An aspartate in a surface loop of bacterial dephospho-CoA kinase, the enzyme that completes coenzyme A synthesis, lay at the centre of a site flanked by strands and helices. A nanobody directed at this site was varied one mutation at a time, and each mutant was compared with the running best. All structures and binding effects were computed, so experiments might tell a different story.

Target sequence: MSRILHVGLTGGIASGKSAVSQRLAEHGAIIIDADQLAREVVEVGTEGLAEVIAEFGQDVVGEDSSLDRTALGNVIFDDDDARGRLNAIIHPRVREAAARLRDAAPEGSVVVEDIPLLVETGQQDRFDVLVVVEAPEEERLRRMGEERGMDRSEAESRMSAQTTDRERAAAADVVLDNSGTLEELHAQTDRLWTELRTQIR

Starting nanobody: EVQLLESGGGEVQPGGSLRLSCAASGFIFDFGNMSWYRQAPGKQREWVSVITLYGSTYYAESVKGRFTISRDNAKNTLYLQMSSLRAEDTAVYYCAKRRLASDGGGYYWGQGTLVTVKP

Computed backbone of the complex, before any changes:
């Protein structure tokens, strides 16, 4: 029986998940990036953008007719209800786009869905294999400050809005440890790839 | 057919030790995590411990430092070494294996093995 292997990839903010995703892609995995899809479903000309405009008004659109992400960010800032309404527009469209990409994958492929809030949104049962990337809290805070220019208070707030390492690990089939060098993370990712390929049959 | 068969339960004095075993068979894929859960009389089933593919282990706070999860992949067997046992550890202990999404998701469960910590 031939099929694709569905892999969910997640981790806390600034855990190094993107390095794992890129390395798996280099091996030949088909990567479905939920954040990239979220941007695509609200590009100019999409039904998603039209629904965002209907919900939040013309003030969230720039002069080039594209989504003004700063304006939208201001609308949903500290407003859980507004954020929930935005998510209700975006998330179904991302899931549909992801499904189309999975359905188009060649038989025998490893398909990796990169979903930052995979555990928080209860998506664990969608995948054959759940991979979690972990990094120490202080390293994640450092990366948010140095690499993204985020002040410490904001970084701590974003971390606290996510689930805990223990909760992610309790769901995980594989935990990749990003407490060391990039080379060490790549070695773990390469070993994971070998195991994933042996399970496709 | 997936089967999980727990053994090693029994009666033990406070401060004692027990080693639980779970013999597993029938898996198509080896990736699903393996876990121990327990259910005390009148309470909900609660998570105890999990071991992942590469041997990372995680524990509920109530058992951390006293229980050790391990697996022997060659024998397809999961273990729970319990030490410093307390009355509150009395429960039916269940072995669980995460079920692939293509098989319906969730967990496969064993029938359980009773651990009783006597006064």
């Amino acid at each position: 029986m031939s099929r694709i292997l569905h892999v969910g990839l997640t981790g806390g903010i600034a855990s190094g998940k993107s390095a794992v995703s890129q390395r798996l892609a280099e091996h030949g995995a088909i990567i479905i990036d939920a954040d990239q899809l979220a941007r695509e479903v609200v590009e100019v000309g999409t039904e998603g953008l039209a629904e965002v405009i209907a919900e939040f008004g013309q003030d969230v659109v720039g002069e080039d007719s594209s989504l003004d992400r700063t304006a939208l960010g201001n609308v949903i800032f500290d407003d859980d209800d507004a954020r929930g309404r935005l998510n209700a527009i975006i998330h179904p469209r991302v899931r549909e786009a992801a499904a189309r990409l999975r359905d188009a994958a060649p038989e025998g492929s490893v398909v990796v869905e990169d979903i930052p809030l995979l555990v928080e949104t209860g998506q664990q049962d969608r995948f054959d294999v759940l991979v979690v990337v972990e990094a120490p809290e202080e390293e994640r805070l450092r990366r948010m400050g140095e690499e993204r220019g985020m002040d410490r208070s904001e970084a701590e707030s974003r971390m606290s809005a996510q689930t805990t390492d223990r909760e992610r690990a309790a769901a995980a089939d594989v935990v990749l440890d990003n407490s060391g060098t990039l080379e060490e993370l790549h070695a773990q990712t390469d070993r994971l790839w070998t195991e994933l390929r042996t399970q496709i049959r | 057919e997936v089967q999980l068969l727990e053994s090693g339960g029994g009666e033990v004095q406070p401060g004692g030790s027990l080693r639980l075993s779970c013999a597993a068979s029938g898996f198509i894929f080896d990736f699903g995590n393996m876990s121990w859960y327990r259910q005390a009389p009148g309470k909900q089933r609660e998570w105890v411990s999990v071991i992942t593919l590469y041997g990372s282990t995680y524990y509920a706070e109530s058992v951390k430092g006293r229980f050790t999860i391990s697996r022997d992949n060659a024998k397809n067997t999961l273990y729970l070494q319990m030490s410093s046992l307390r009355a509150e550890d009395t429960a039916v202990y269940y072995c669980a294996k995460r079920r692939l999404a293509s098989d319906g998701g969730g967990y496969y469960w064993g029938q359980g093995t009773l651990v009783t910590v006597k006064p």

Numbering is sequential along each chain and follows no antibody scheme.

For the N33D mutant, predicted binding deteriorated sharply. In CDR1, Asn33 had formed hydrogen bonds to the target backbone at Ala170, Ala171 and Ala172, while its own backbone bonded to the central aspartate, Asp173. A carboxylate cannot donate hydrogen bonds as an amide does, and Asp173 probably repelled it as well.

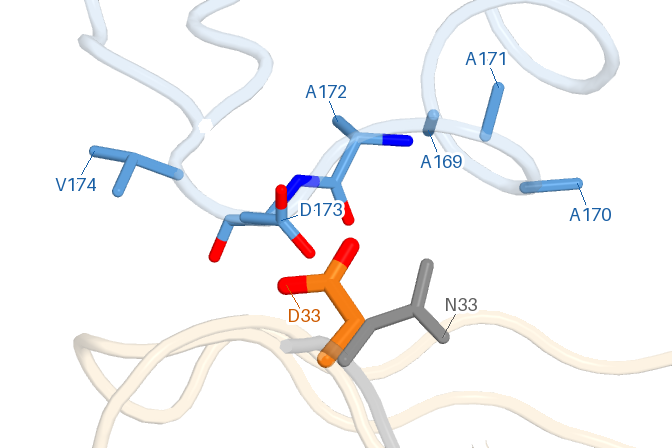
N33D beside target Ala169 to Val174, with the old side chain gray, the new one orange and target residues blue. Throughout, dashed lines are the polar contacts of just the one model drawn; the text follows the consensus of the predictions, so the two can differ.

The computed outcome of R98D was a large loss of binding. Arg98 in CDR3 had made a salt bridge with target Asp173, rested against Leu130 and hydrogen-bonded to the backbone of Phe127 and Asp128. The shorter, oppositely charged aspartate presumably forfeited those bonds and turned attraction into repulsion.

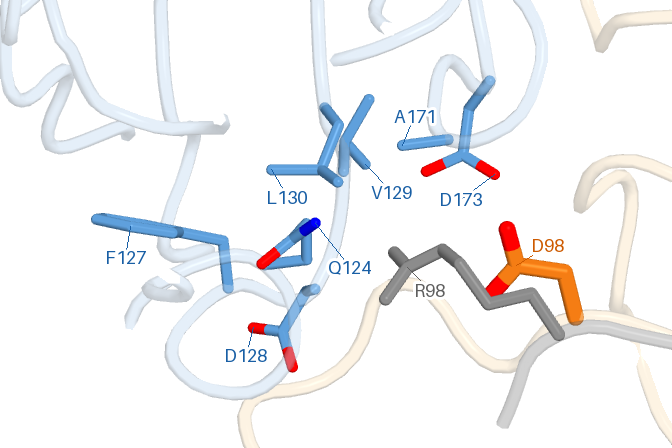
R98D with target Phe127, Asp128, Leu130 and Asp173.

Against the running best, the N33Y mutant lost heavily on predicted affinity. No reliable bound structure emerged, but a phenol ring was probably too large for the space where the binder's asparagine had met the target backbone.

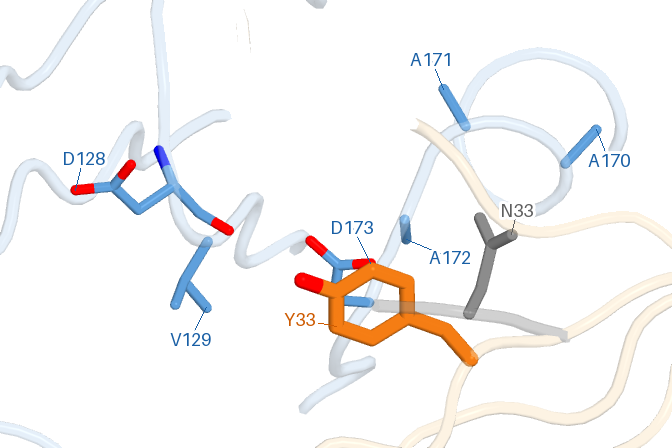
N33Y near target Asp128, Val129 and Ala170 to Asp173.

The modelled interaction between the target and the D30I mutant suffered badly. Asp30 in CDR1 had only grazed target Gln199, so its contacts did not explain the size of the loss.

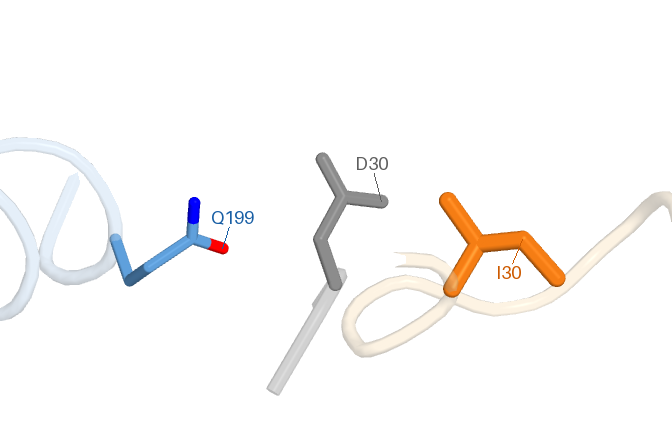
D30I with target Gln199.

For the Y59T mutant, binding was predicted to fall steeply. Tyr59 in CDR2 had made only marginal contact with target Arg166. Its ring may have supported the nanobody's own fold, but the interface offered no clear cause.

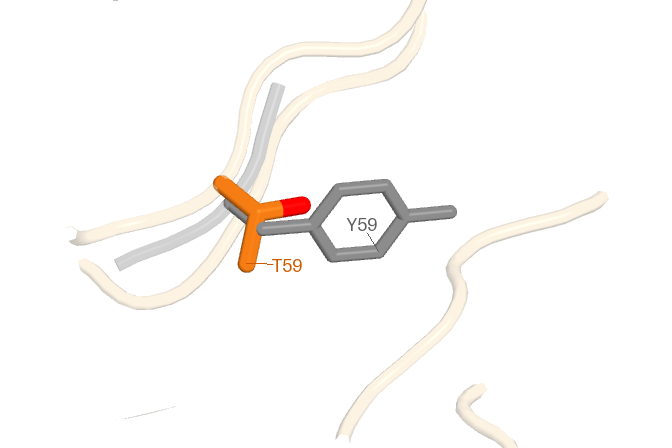
Y59T, with no target residue near enough to be drawn.

The expected outcome of F31H was a severe loss of binding. Phe31 in CDR1 had nestled against target Val129 and the helix residues Glu195, Leu196 and Gln199. The smaller, more polar ring of histidine probably suited their hydrocarbon surfaces poorly.

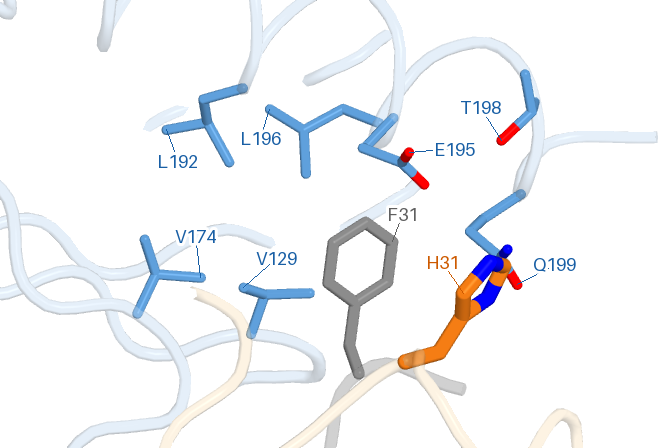
F31H among target Val129, Glu195, Leu196 and Gln199.

Against the running best, the S56Y mutant fell far behind on computed affinity. Ser56 in CDR2 had scarcely reached target Val175. The mutant could not be placed reliably on the target, perhaps because an aromatic ring crowded that strand.

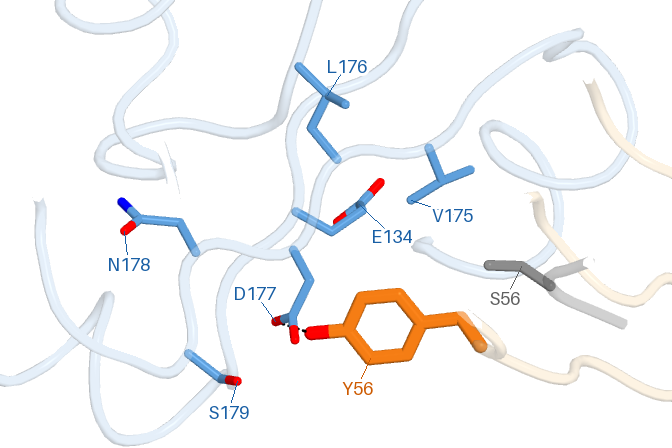
S56Y beside target Glu134 and Val175 to Ser179.

The predicted interaction between the target and the S56W mutant suffered greatly. As with tyrosine, a bulky ring had replaced the binder's lightly engaged serine, which supported the inference that room here was limited.

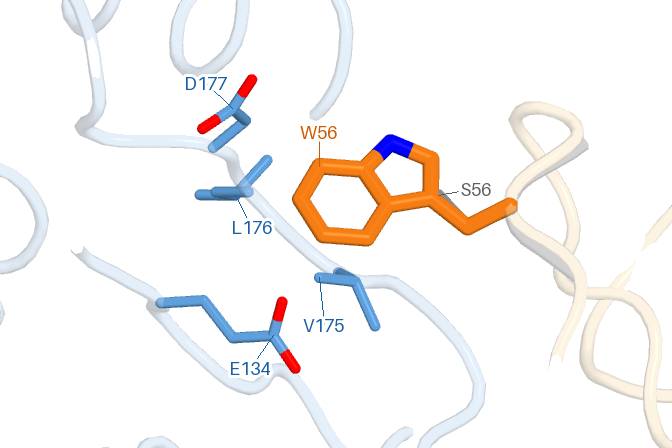
S56W with target Glu134 and Val175 to Asp177.

For the F31M mutant, modelled binding deteriorated, though less than with histidine. Its contacts remained uncertain, but methionine preserved the hydrophobic character of the binder's Phe31 without its flat, rigid ring. The two substitutions suggested that both nonpolarity and shape mattered.

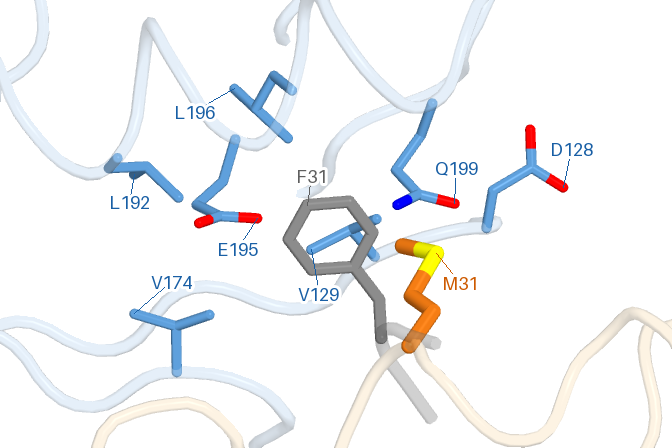
F31M among target Val129, Leu192, Glu195, Leu196 and Gln199.

The predicted outcome of T52W was a large loss of binding. Thr52 in CDR2 had already lain against target Asp173, and the much larger indole probably could not fit without pushing the proteins apart.

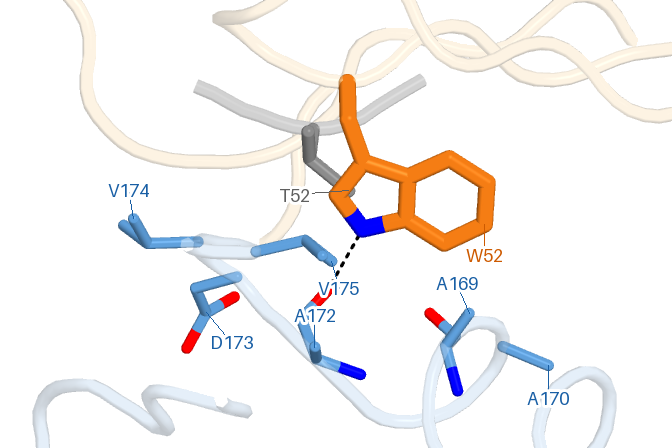
T52W near target Ala172 to Val175.

Against the running best, the N33L mutant lost by a wide margin on expected affinity. Leucine is close to asparagine in size, but its side chain cannot hydrogen-bond to the target backbone. With acidic, aromatic and aliphatic replacements all disfavored, the likeliest common cause was the missing amide of the binder's Asn33.

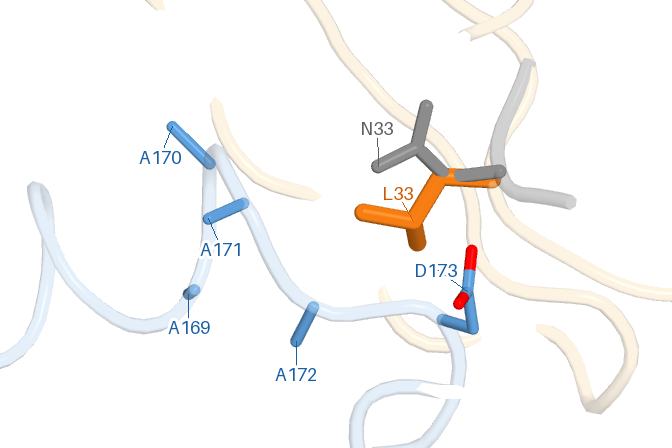
N33L alongside target Ala169 to Asp173.

The computed interaction between the target and the G32A mutant suffered severely. Gly32 in CDR1 had merely brushed target Asp173, and this contact did not account for the cost of an added methyl group. The starting nanobody remained the running best.

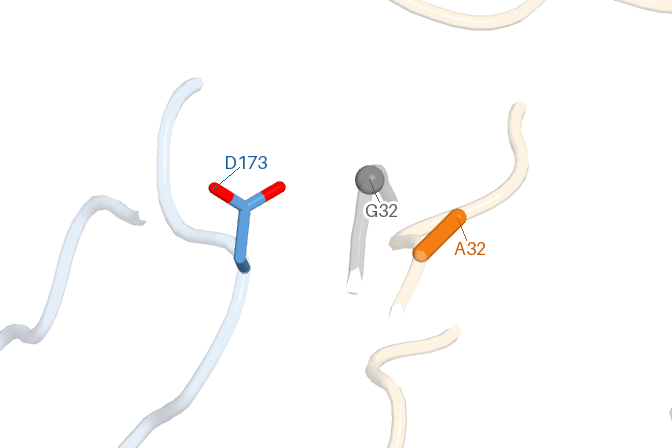
G32A with target Asp173.

For the G32Y mutant, predicted binding improved greatly. Where glycine had offered no side chain, Tyr32 lay against target Asp173 and Val174 and hydrogen-bonded to Gln199. The position therefore did not require glycine, and alanine may have disturbed the loop without reaching far enough to gain anything in return.

The nanobody also shifted on the target. Its Ile28 met target Glu195, and its Asp30 formed a salt bridge with target Arg191. Its Phe31 left target Val129 and Gln199 and gained contact with Arg191, while its Leu53 lost a backbone hydrogen bond to target Asp173. The benefit may thus have reflected the whole rearrangement as well as the new ring. G32Y was carried forward.

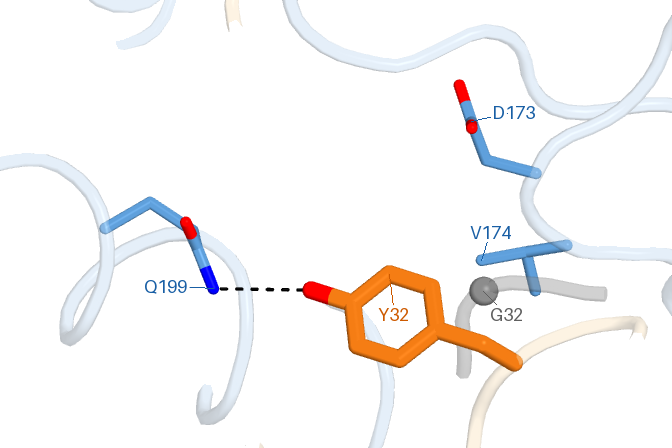
G32Y with target Asp173, Val174 and Gln199, the earlier binder superimposed on the new position.

The modelled outcome of adding L100R was a gain in binding. Leu100 in CDR3 had rested against target Asp128, and arginine kept that contact while adding a hydrogen bond to the backbone of target Gln199. A long, positive side chain plausibly suited this acidic neighborhood better, although no salt bridge appeared. Elsewhere, the binder's Ala101 gained a backbone-to-backbone hydrogen bond with target Phe127, and its Asn33 lost a bond to the backbone of target Val175. The double mutant became the running best.

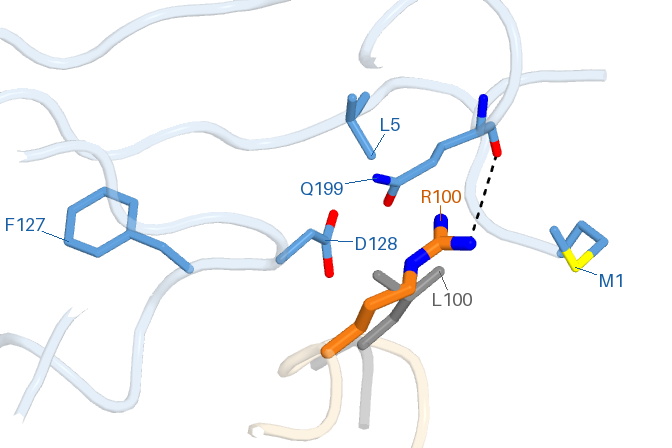
L100R with target Leu5, Phe127, Asp128 and Gln199.

Against the running best, the Y32R mutant roughly tied on predicted affinity. In the double mutant, the binder's Tyr32 had touched target Asp173, Val174 and Glu195 and hydrogen-bonded to Glu195 and Gln199. Arginine retained only the bond to Gln199. The binder's Asn33 regained its bond to target Val175, its Ala101 lost one to target Asp128, and its Arg100 came against the like-charged target Arg201. These changes may have balanced out, and the tie suggested that reach and hydrogen bonding mattered more here than an aromatic ring. Tyrosine was retained.

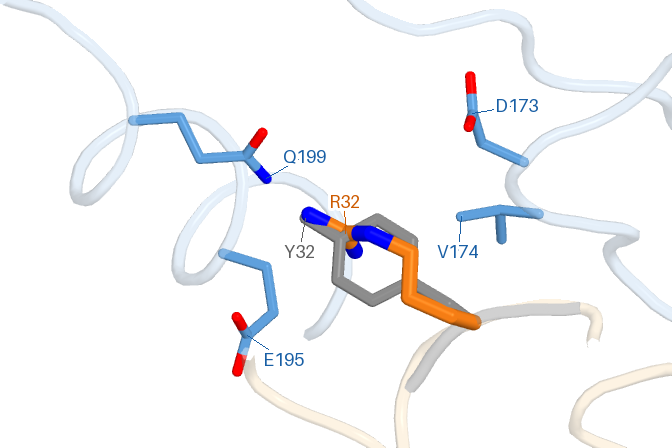
Y32R with target Asp173, Val174, Glu195 and Gln199.

The best design overall carried G32Y and L100R. It was predicted to bind far better than the starting nanobody, and its interface was modelled with confidence.

Final nanobody: EVQLLESGGGEVQPGGSLRLSCAASGFIFDFYNMSWYRQAPGKQREWVSVITLYGSTYYAESVKGRFTISRDNAKNTLYLQMSSLRAEDTAVYYCAKRRRASDGGGYYWGQGTLVTVKP

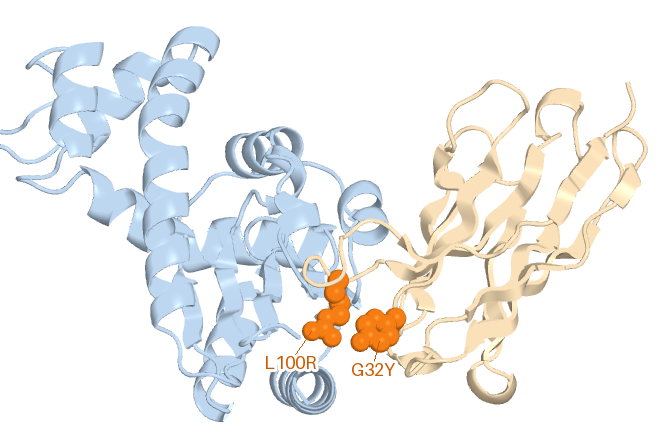
The whole final complex, with the target pale blue, the binder pale orange and the side chains introduced by G32Y and L100R as orange spheres.

Taken together, the predictions favored a binder that met target Asp173 and the neighboring backbone with well-placed polar groups: an amide at binder position 33 for hydrogen bonding and an arginine at 98 for the salt bridge. They also favored a hydrophobic ring at 31, a long hydrogen-bonding side chain at 32 able to reach target Gln199, and arginine over leucine at 100, beside target Asp128. Around this core in the final model, the binder's Asp30 and Glu61 paired with target Arg191 and Arg166, respectively. Its Trp47 and Tyr58 covered the helix bearing Arg166, and its Tyr54 lay along the target strand at Leu176 and Asp177.

The changes to avoid, at least in the starting nanobody where they were tested, were negative charge at 33 or 98, loss of the amide at 33, histidine or methionine at 31, alanine at 32, and bulky rings at 52 or 56. The predictions also favored keeping the binder's Asp30 and Tyr59, whose faint initial contacts were no guarantee that they could be replaced.